# Reshaping a nanobody against the endoribonuclease YbeY

Our starting design was a nanobody of 113 residues, modelled against the endoribonuclease YbeY from Desulfomicrobiaceae. None of these binders was made or assayed, so every structure and outcome here is a computed prediction.

The target sequence: MDIIVDTFADPRLPFSPSELADLVRCLARTLQISLHGLVVRITHDQEMAELHARFAGGLGPTNVLSFPTDDPGRLGDLVLSADTVAREAELYLQPFRAYAARLVAHGLLHLAGLPHGPEMDALTDLAVAQCVAEVPGFAWGEP

The starting nanobody: QVQLQESGGGLVQAGGSLRLSCAASGNIVSENINGWYRQAPGKEREFVAAILVGDLTAYADSVKGRFTISRDNAKNTVYLQMNSLKPEDTAVYYCASNLRKYWGQGTQVTVSS

This is the structural model for those sequences.
């Protein structure tokens, strides 16, 4: 296993670092994406806004940023803003876990080189349904 | 080298059916996501269907209920069954593997009204 989860403790997050790692592994297996050298980091809007401006030329925070790498031993990095994810999950009437899973799947596909569009959306929907729908009760993970 | 070859295209009347095949070299079909894409004249190539591990499938909205993607791992072949064809389905159809890293040469599908 070649995944690092870097998160700050946040009582709004409905999963532990190990539960997030299990979710990422389920999504990657479903999508047949290698996780070598992946870092997933959870942060807040202030740092996200700084990253968004510095590395993507955007204004303000965003939900997820993908940082690809030229290093063949690394898939890259994903950074999510807990603040933005929470606001958007509420706005779109989505459970936080399902919405976060959607963003992670989207980011994995982006790091794997898939462009935005209907294919990414369809694969994201399928991966979330597989990895969320197979979790009995309140647990995440592979079956 | 990875090689993908489409076949089964042709001319068909609206409402008809065609089955496309994508023969792959090696064991690519069992080890990767496989998909079908199409490009009509003057348009960008667009996603049609994908098949994932465990035979999970995804479809573009425009073809749901009419097209079915499937695979035969023993033959290292991916299929696209196209039913209820419409003139707007006219395009060159391409298969691809490994999230669009490897492409076939394409096969023409023409649906006449």
């Amino acid at each position: 296993m070649d995944i690092i989860v870097d998160t700050f403790a946040d009582p709004r997050l409905p999963f532990s670092p190990s539960e997030l790692a299990d979710l990422v592994r389920c999504l990657a297996r479903t999508l047949q994406i290698s996780l070598h050298g992946l870092v997933v980091r959870i942060t807040h809007d202030q740092e996200m806004a700084e990253l968004h401006a510095r590395f993507a030329g955007g204004l303000g925070p965003t939900n997820v940023l993908s940082f690809p790498t030229d290093d063949p031993g690394r898939l890259g990095d994903l950074v999510l803003s807990a603040d933005t994810v929470a606001r958007e999950a509420e706005l779109y009437l989505q459970p936080f876990r399902a919405y976060a899973a959607r963003l992670v799947a989207h980011g994995l596909l982006h790091l794997a080189g898939l462009p935005h569009g209907p294919e990414m959306d369809a694969l994201t929907d399928l991966a979330v349904a597989q990895c969320v729908a197979e979790v009995p009760g309140f647990a995440w993970g592979e079956p | 080298q990875v090689q993908l070859q489409e076949s089964g295209g042709g001319l068909v009347q609206a409402g008809g059916s065609l089955r496309l095949s994508c023969a792959a070299s090696g064991n690519i079909v069992s080890e990767n996501i496989n998909g079908w894409y199409r490009q009509a004249p003057g348009k960008e190539r667009e996603f049609v269907a994908a098949i994932l591990v465990g035979d999970l499938t995804a479809y573009a909205d425009s073809v749901k209920g009419r097209f079915t993607i499937s695979r035969d791992n023993a033959k290292n072949t991916v299929y696209l069954q196209m039913n209820s064809l419409k003139p707007e389905d006219t395009a060159v159809y391409y298969c691809a593997s490994n999230l669009r890293k490897y492409w076939g040469q394409g096969t023409q599908v023409t649906v006449s009204s």

Numbering runs sequentially along each chain, with no antibody scheme applied.

The nanobody sat across several helices and neighbouring loops of YbeY. In CDR1, its Glu31 made a backbone hydrogen bond to target Gln32, and its Ile33 lay against target Leu31 and Gln32. In CDR2, Leu52 rested on target Thr30, Leu123 and Leu126, Val53 on target Gln32, and Leu56 on target Gln130. In CDR3, Leu99 met the target's Ile33 and Leu109, while Arg100 lay along target Leu114 and Pro115 and formed a salt bridge with target Glu119. That glutamate also touched the nanobody's framework residues Phe47 and Tyr37, with a hydrogen bond to the tyrosine.

Each variant made a single change to the best design so far, which we will call the incumbent, and was compared with it.

## 1. L99N

We begin in CDR3 with L99N, which ranked far lower than the starting design. The leucine had nestled against the target's Ile33 and Leu109, and with asparagine there was no reliable pose. A polar amide is probably a poor partner for those hydrocarbon side chains.

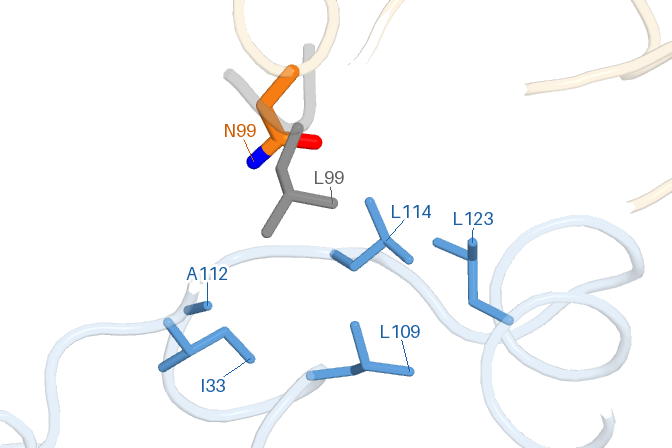
L99N near target Ile33, Leu109 and Leu114, with the old side chain in gray, the new one in orange and target residues in blue. These views use one predicted model apiece and draw its polar contacts as dashes; the text counts only contacts that most of the models share.

## 2. T57D

The CDR2 change T57D underperformed in silico. Threonine and aspartate alike only grazed target Leu126, but nanobody Leu52 lost its contact with target Leu123. A negative charge beside this nonpolar surface may have unsettled the loop.

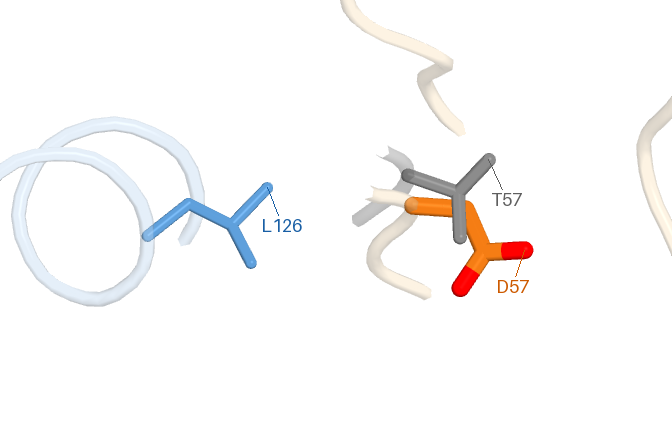
T57D beside target Leu126.

## 3. R100L

With R100L, the nanobody was much less likely to bind, by the model. The CDR3 arginine had done two jobs, covering target Leu114 and Pro115 and pairing with target Glu119. Leucine offers a nonpolar surface but no charge, which may be why the variant could not be placed with confidence.

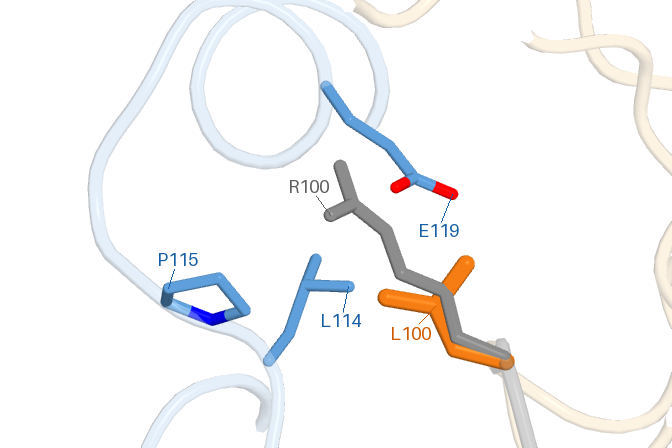
R100L with target Leu114, Pro115 and Glu119.

## 4. V53P

Back in CDR2, V53P ranked lower. Valine had sat against target Gln32, whereas proline only brushed it. Nanobody Arg100 gained packing against target Glu119, but nanobody Leu52 slipped off target Leu123. Proline restricts the backbone and may have bent the loop away from its best fit.

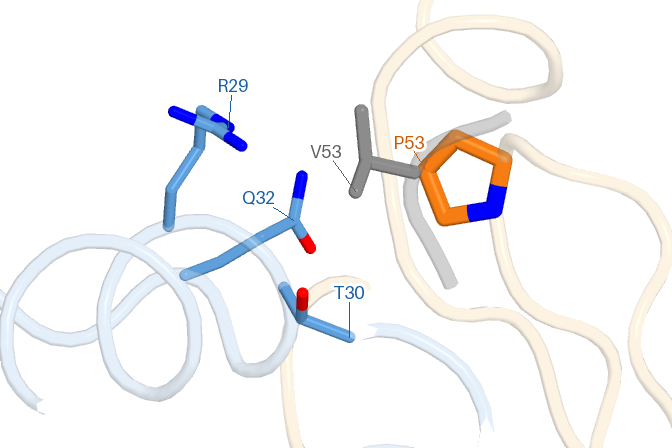
V53P with target Arg29, Thr30 and Gln32.

## 5. A50G

A50G, also in CDR2, underperformed by a wide margin in silico. The alanine had scarcely reached target Leu123, yet removing its methyl group left no dependable pose. The contacts do not explain so large an effect, although glycine might loosen the backbone leading into the loop.

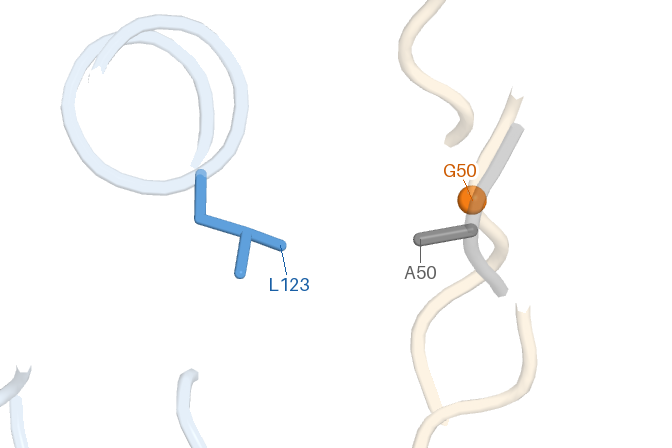
A50G near target Leu123.

## 6. T57I

T57I ranked about level with the incumbent. Isoleucine skimmed target Leu126 just as threonine had. Since aspartate had cost something here, this CDR2 position seemed to accept an uncharged, branched side chain without rewarding extra nonpolar bulk. The starting design stayed in place.

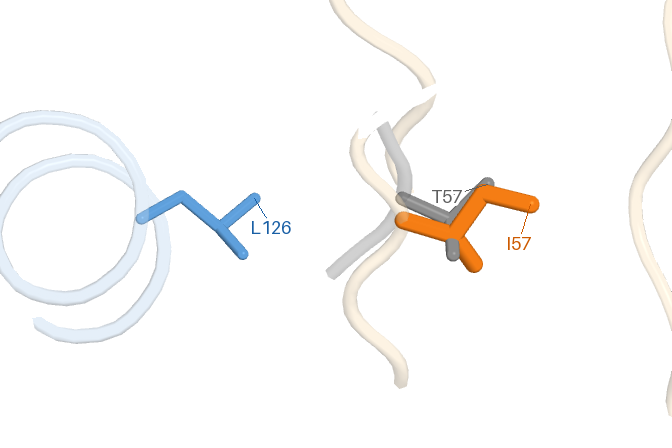
T57I beside target Leu126.

## 7. L56V

One position earlier, L56V made binding far less likely, by the model. Leucine had leaned on Gln130, in a target helix, and the valine variant had no trustworthy pose. Valine is shorter and branches closer to the backbone, so it may not reproduce that fit.

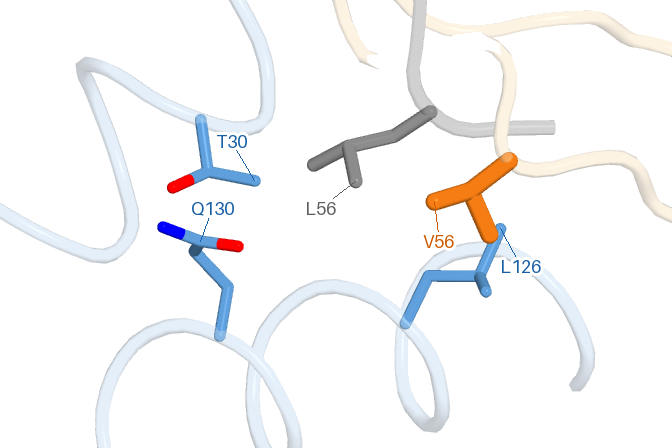
L56V with target Thr30, Leu126 and Gln130.

## 8. L99S

Returning to CDR3, L99S ranked far below the incumbent. Small, polar serine replaced the leucine that had covered the target's Ile33 and Leu109, and the pose became uncertain. Together with the asparagine result, this suggests that the patch needs a sizeable nonpolar partner.

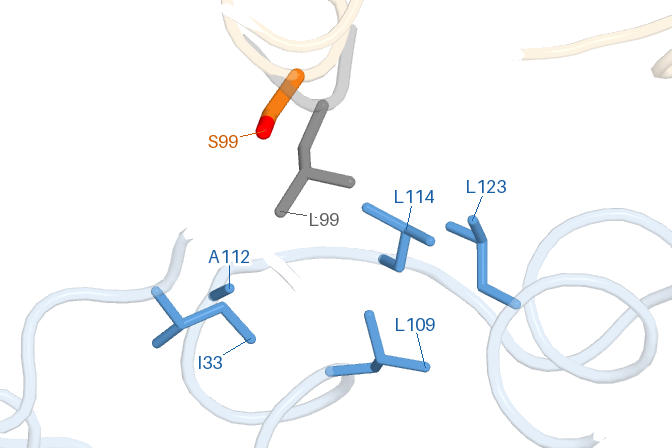
L99S among target Ile33, Leu109, Ala112, Leu114 and Leu123.

## 9. A58N

The CDR2 change A58N underperformed badly in silico. Alanine had made only glancing contact with target Ala122 and Leu126, and asparagine gave no convincing complex. Such light contact says little about the cause, but there may be no room for a larger, polar group against that helix.

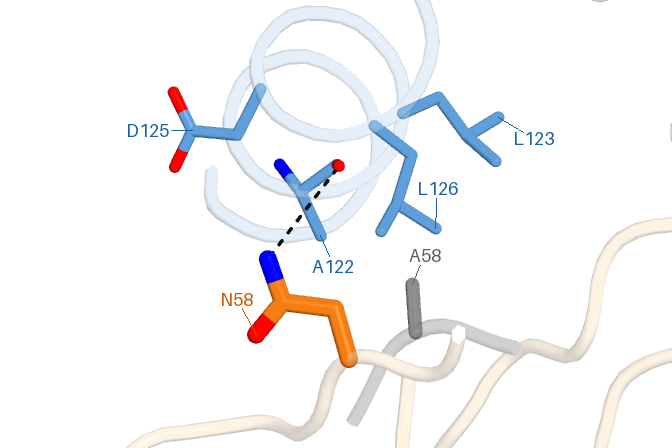
A58N with target Ala122, Leu123, Asp125 and Leu126.

## 10. L56K

L56K left the nanobody much less likely to bind, by the model. Lysine is long enough to reach target Gln130, where leucine had rested, yet the pose was unreliable. Length alone apparently did not suffice, and a flexible, charged chain may be a poor substitute for leucine's compact tip.

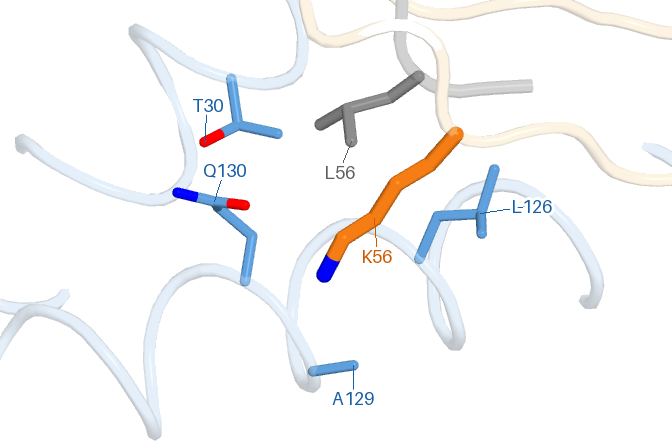
L56K with target Thr30, Leu126, Ala129 and Gln130.

## 11. L56I

At the same position, L56I ranked far lower. Isoleucine matches leucine in size and nonpolar character, but the arrangement that had put leucine against target Gln130 was no longer predicted with confidence. Taking valine, lysine and isoleucine together, we can infer that leucine's particular shape mattered, either to the contact or to the loop.

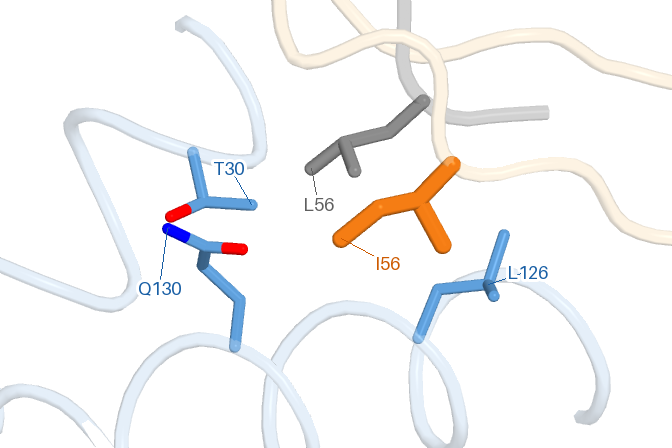
L56I with target Thr30, Leu126 and Gln130.

## 12. E31Y

In CDR1, E31Y underperformed heavily in silico. The glutamate's link to target Gln32 had been a backbone hydrogen bond, which tyrosine could in principle retain, yet no credible pose emerged. The contacts leave this unexplained, though the ring may have altered the loop's shape.

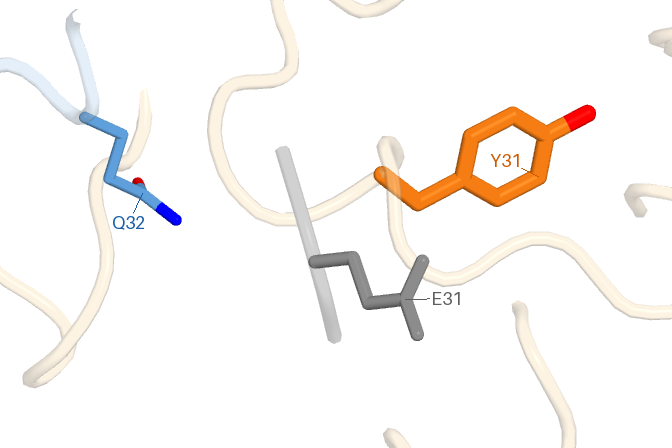
E31Y near target Gln32, with the variant laid onto the earlier design's pose.

## 13. R100Y

For R100Y, the model judged binding far less likely. Tyrosine might have covered target Leu114 and Pro115, but it could not replace arginine's salt bridge to target Glu119, and the placement was uncertain. Leucine and tyrosine both lack the positive charge, which points to that pairing as an anchor.

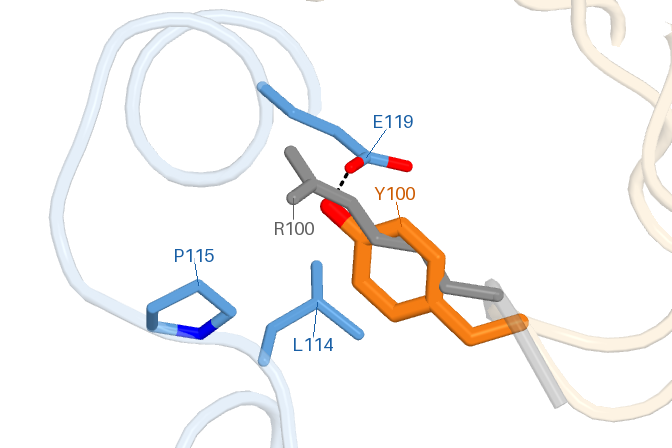
R100Y with target Leu114, Pro115 and Glu119.

## 14. I33W

The CDR1 change I33W ranked lower. Where isoleucine had met target Leu31 and Gln32, tryptophan reached target Leu114 and Leu123. Meanwhile nanobody Leu99 lost target Leu109, and nanobody Arg100 lost target Leu114. The large ring seems to have made its contacts at the expense of CDR3. The starting design remained the incumbent.

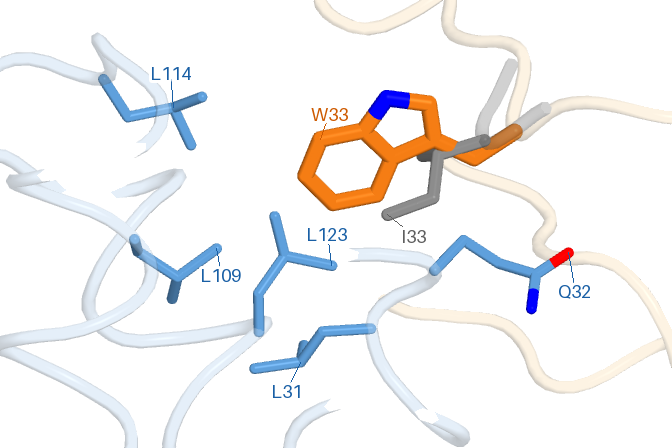
I33W among target Leu31, Gln32, Leu109, Leu114 and Leu123.

## 15. L52I

The CDR2 change L52I outperformed the starting design in silico and became the incumbent. Isoleucine kept only target Leu126, giving up leucine's contacts with target Thr30 and Leu123. Nanobody Val53 also left target Gln32, and nanobody Arg100 left target Pro115.

The gains came in CDR1. Nanobody Asn32 now lay against target Gln32 and hydrogen bonded to it, and nanobody Ile33 added a backbone hydrogen bond to the same residue. Moving the side chain's branch point may have let the nanobody settle differently, with the benefit appearing in a neighbouring loop.

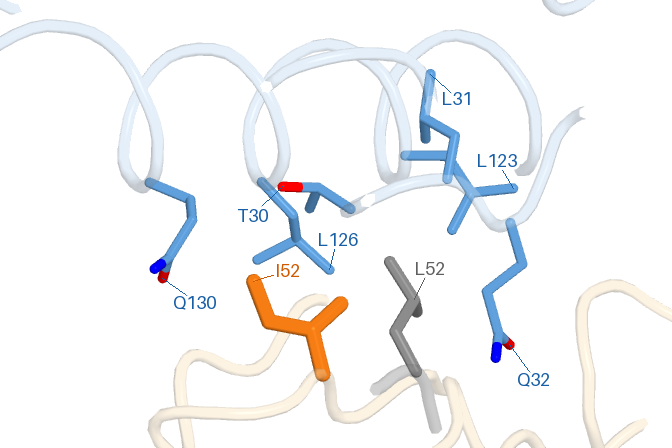
L52I with target Thr30, Leu31, Gln32, Leu123, Leu126 and Gln130.

## 16. V53Y

On top of L52I, V53Y ranked higher and was carried forward. In the incumbent, Val53 had no lasting contact with the target. Tyrosine spread across target Arg29, Thr30 and Gln32, with a hydrogen bond to Arg29 and a backbone hydrogen bond to Gln32. A broad ring with a polar tip plausibly suits this exposed helix end, offering reach that valine and proline lack.

Elsewhere, the links that nanobody Asn32 and Ile33 had just formed with target Gln32 disappeared, and nanobody Ser30 made a backbone hydrogen bond to it instead. Nanobody Ile52 picked up target Thr30, and nanobody Arg100 returned to target Pro115.

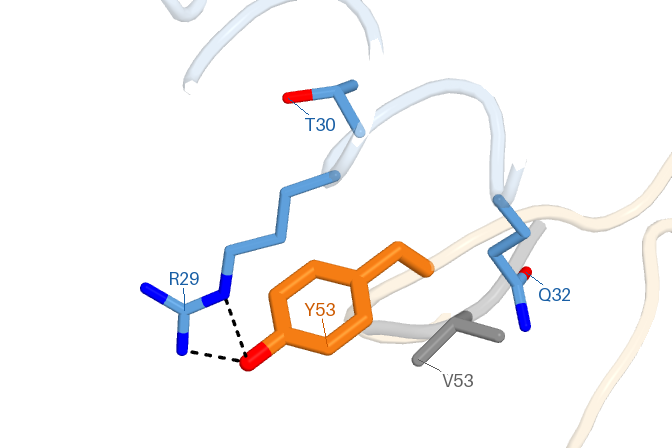
V53Y with target Arg29, Thr30 and Gln32, with the old binder laid onto the new pose.

## 17. I33A

Adding I33A made the nanobody more likely to bind, by the model, and this variant became the incumbent. By then the CDR1 isoleucine had been resting on target Leu123, whereas alanine only lightly touched target Leu31 and Gln32. Nanobody Ile52 took up the contact with Leu123, and framework Phe47 reached target Pro118.

Less bulk here probably let the surrounding residues seat more closely. That fits the cost of tryptophan at this position, although that change was made in the starting design.

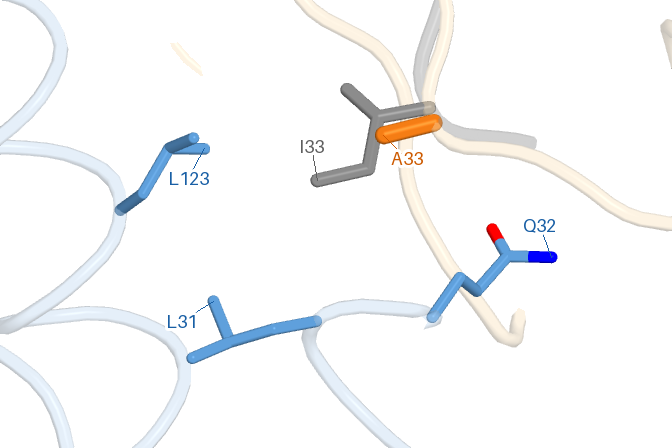
I33A with target Leu31, Gln32 and Leu123.

## 18. T57V

T57V performed about the same as the incumbent in silico and was not kept. Valine, like threonine, stayed at the fringe of target Leu126. Nanobody Ala58 gained a contact with that leucine, without a clear benefit. As with isoleucine, an uncharged, branched replacement seemed to make little difference.

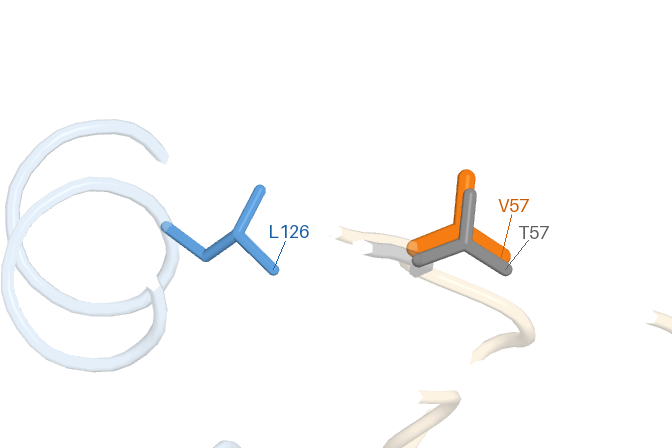
T57V beside target Leu126.

## The final design

The best design overall carried I33A/L52I/V53Y. It ranked far higher than the start, and its interface was predicted with confidence.

Its sequence: QVQLQESGGGLVQAGGSLRLSCAASGNIVSENANGWYRQAPGKEREFVAAIIYGDLTAYADSVKGRFTISRDNAKNTVYLQMNSLKPEDTAVYYCASNLRKYWGQGTQVTVSS

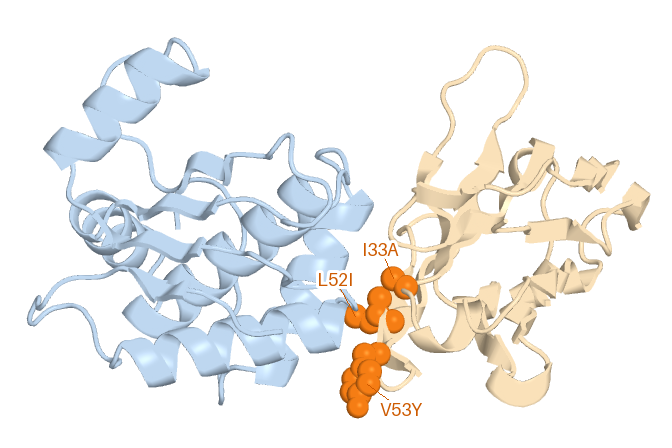
The whole final complex, with the target in pale blue, the nanobody in pale orange and the side chains that differ from the start as orange spheres.

## What YbeY asks of a binder

The predictions favor keeping the CDR3 pair intact. Nanobody position 99 calls for a nonpolar side chain, here leucine, against the target's Ile33 and Leu109. Position 100 calls for arginine, lying along target Leu114 and Pro115 and pairing with target Glu119. Framework Tyr37 and Phe47 also surround that glutamate, although neither was varied.

In CDR2, the model prefers isoleucine at 52, over target Thr30, Leu123 and Leu126, and leucine specifically at 56, against target Gln130. At 53 it favors tyrosine, which spans target Arg29, Thr30 and Gln32 and adds hydrogen bonds, including a backbone-to-backbone bond with Thr30. In CDR1, it favors a small residue at 33, with Ser30 and Glu31 making backbone hydrogen bonds to target Gln32. Position 57 accepts threonine, valine or isoleucine about equally.

The predictions argue against small polar residues at nanobody position 99, loss of the charge at 100, and valine, isoleucine or lysine at 56. They also disfavor tyrosine at 31, tryptophan at 33, proline at 53 and aspartate at 57. The alanines at 50 and 58 are best left alone: they hardly touched the target, yet replacing them with glycine and asparagine, respectively, carried a large predicted cost.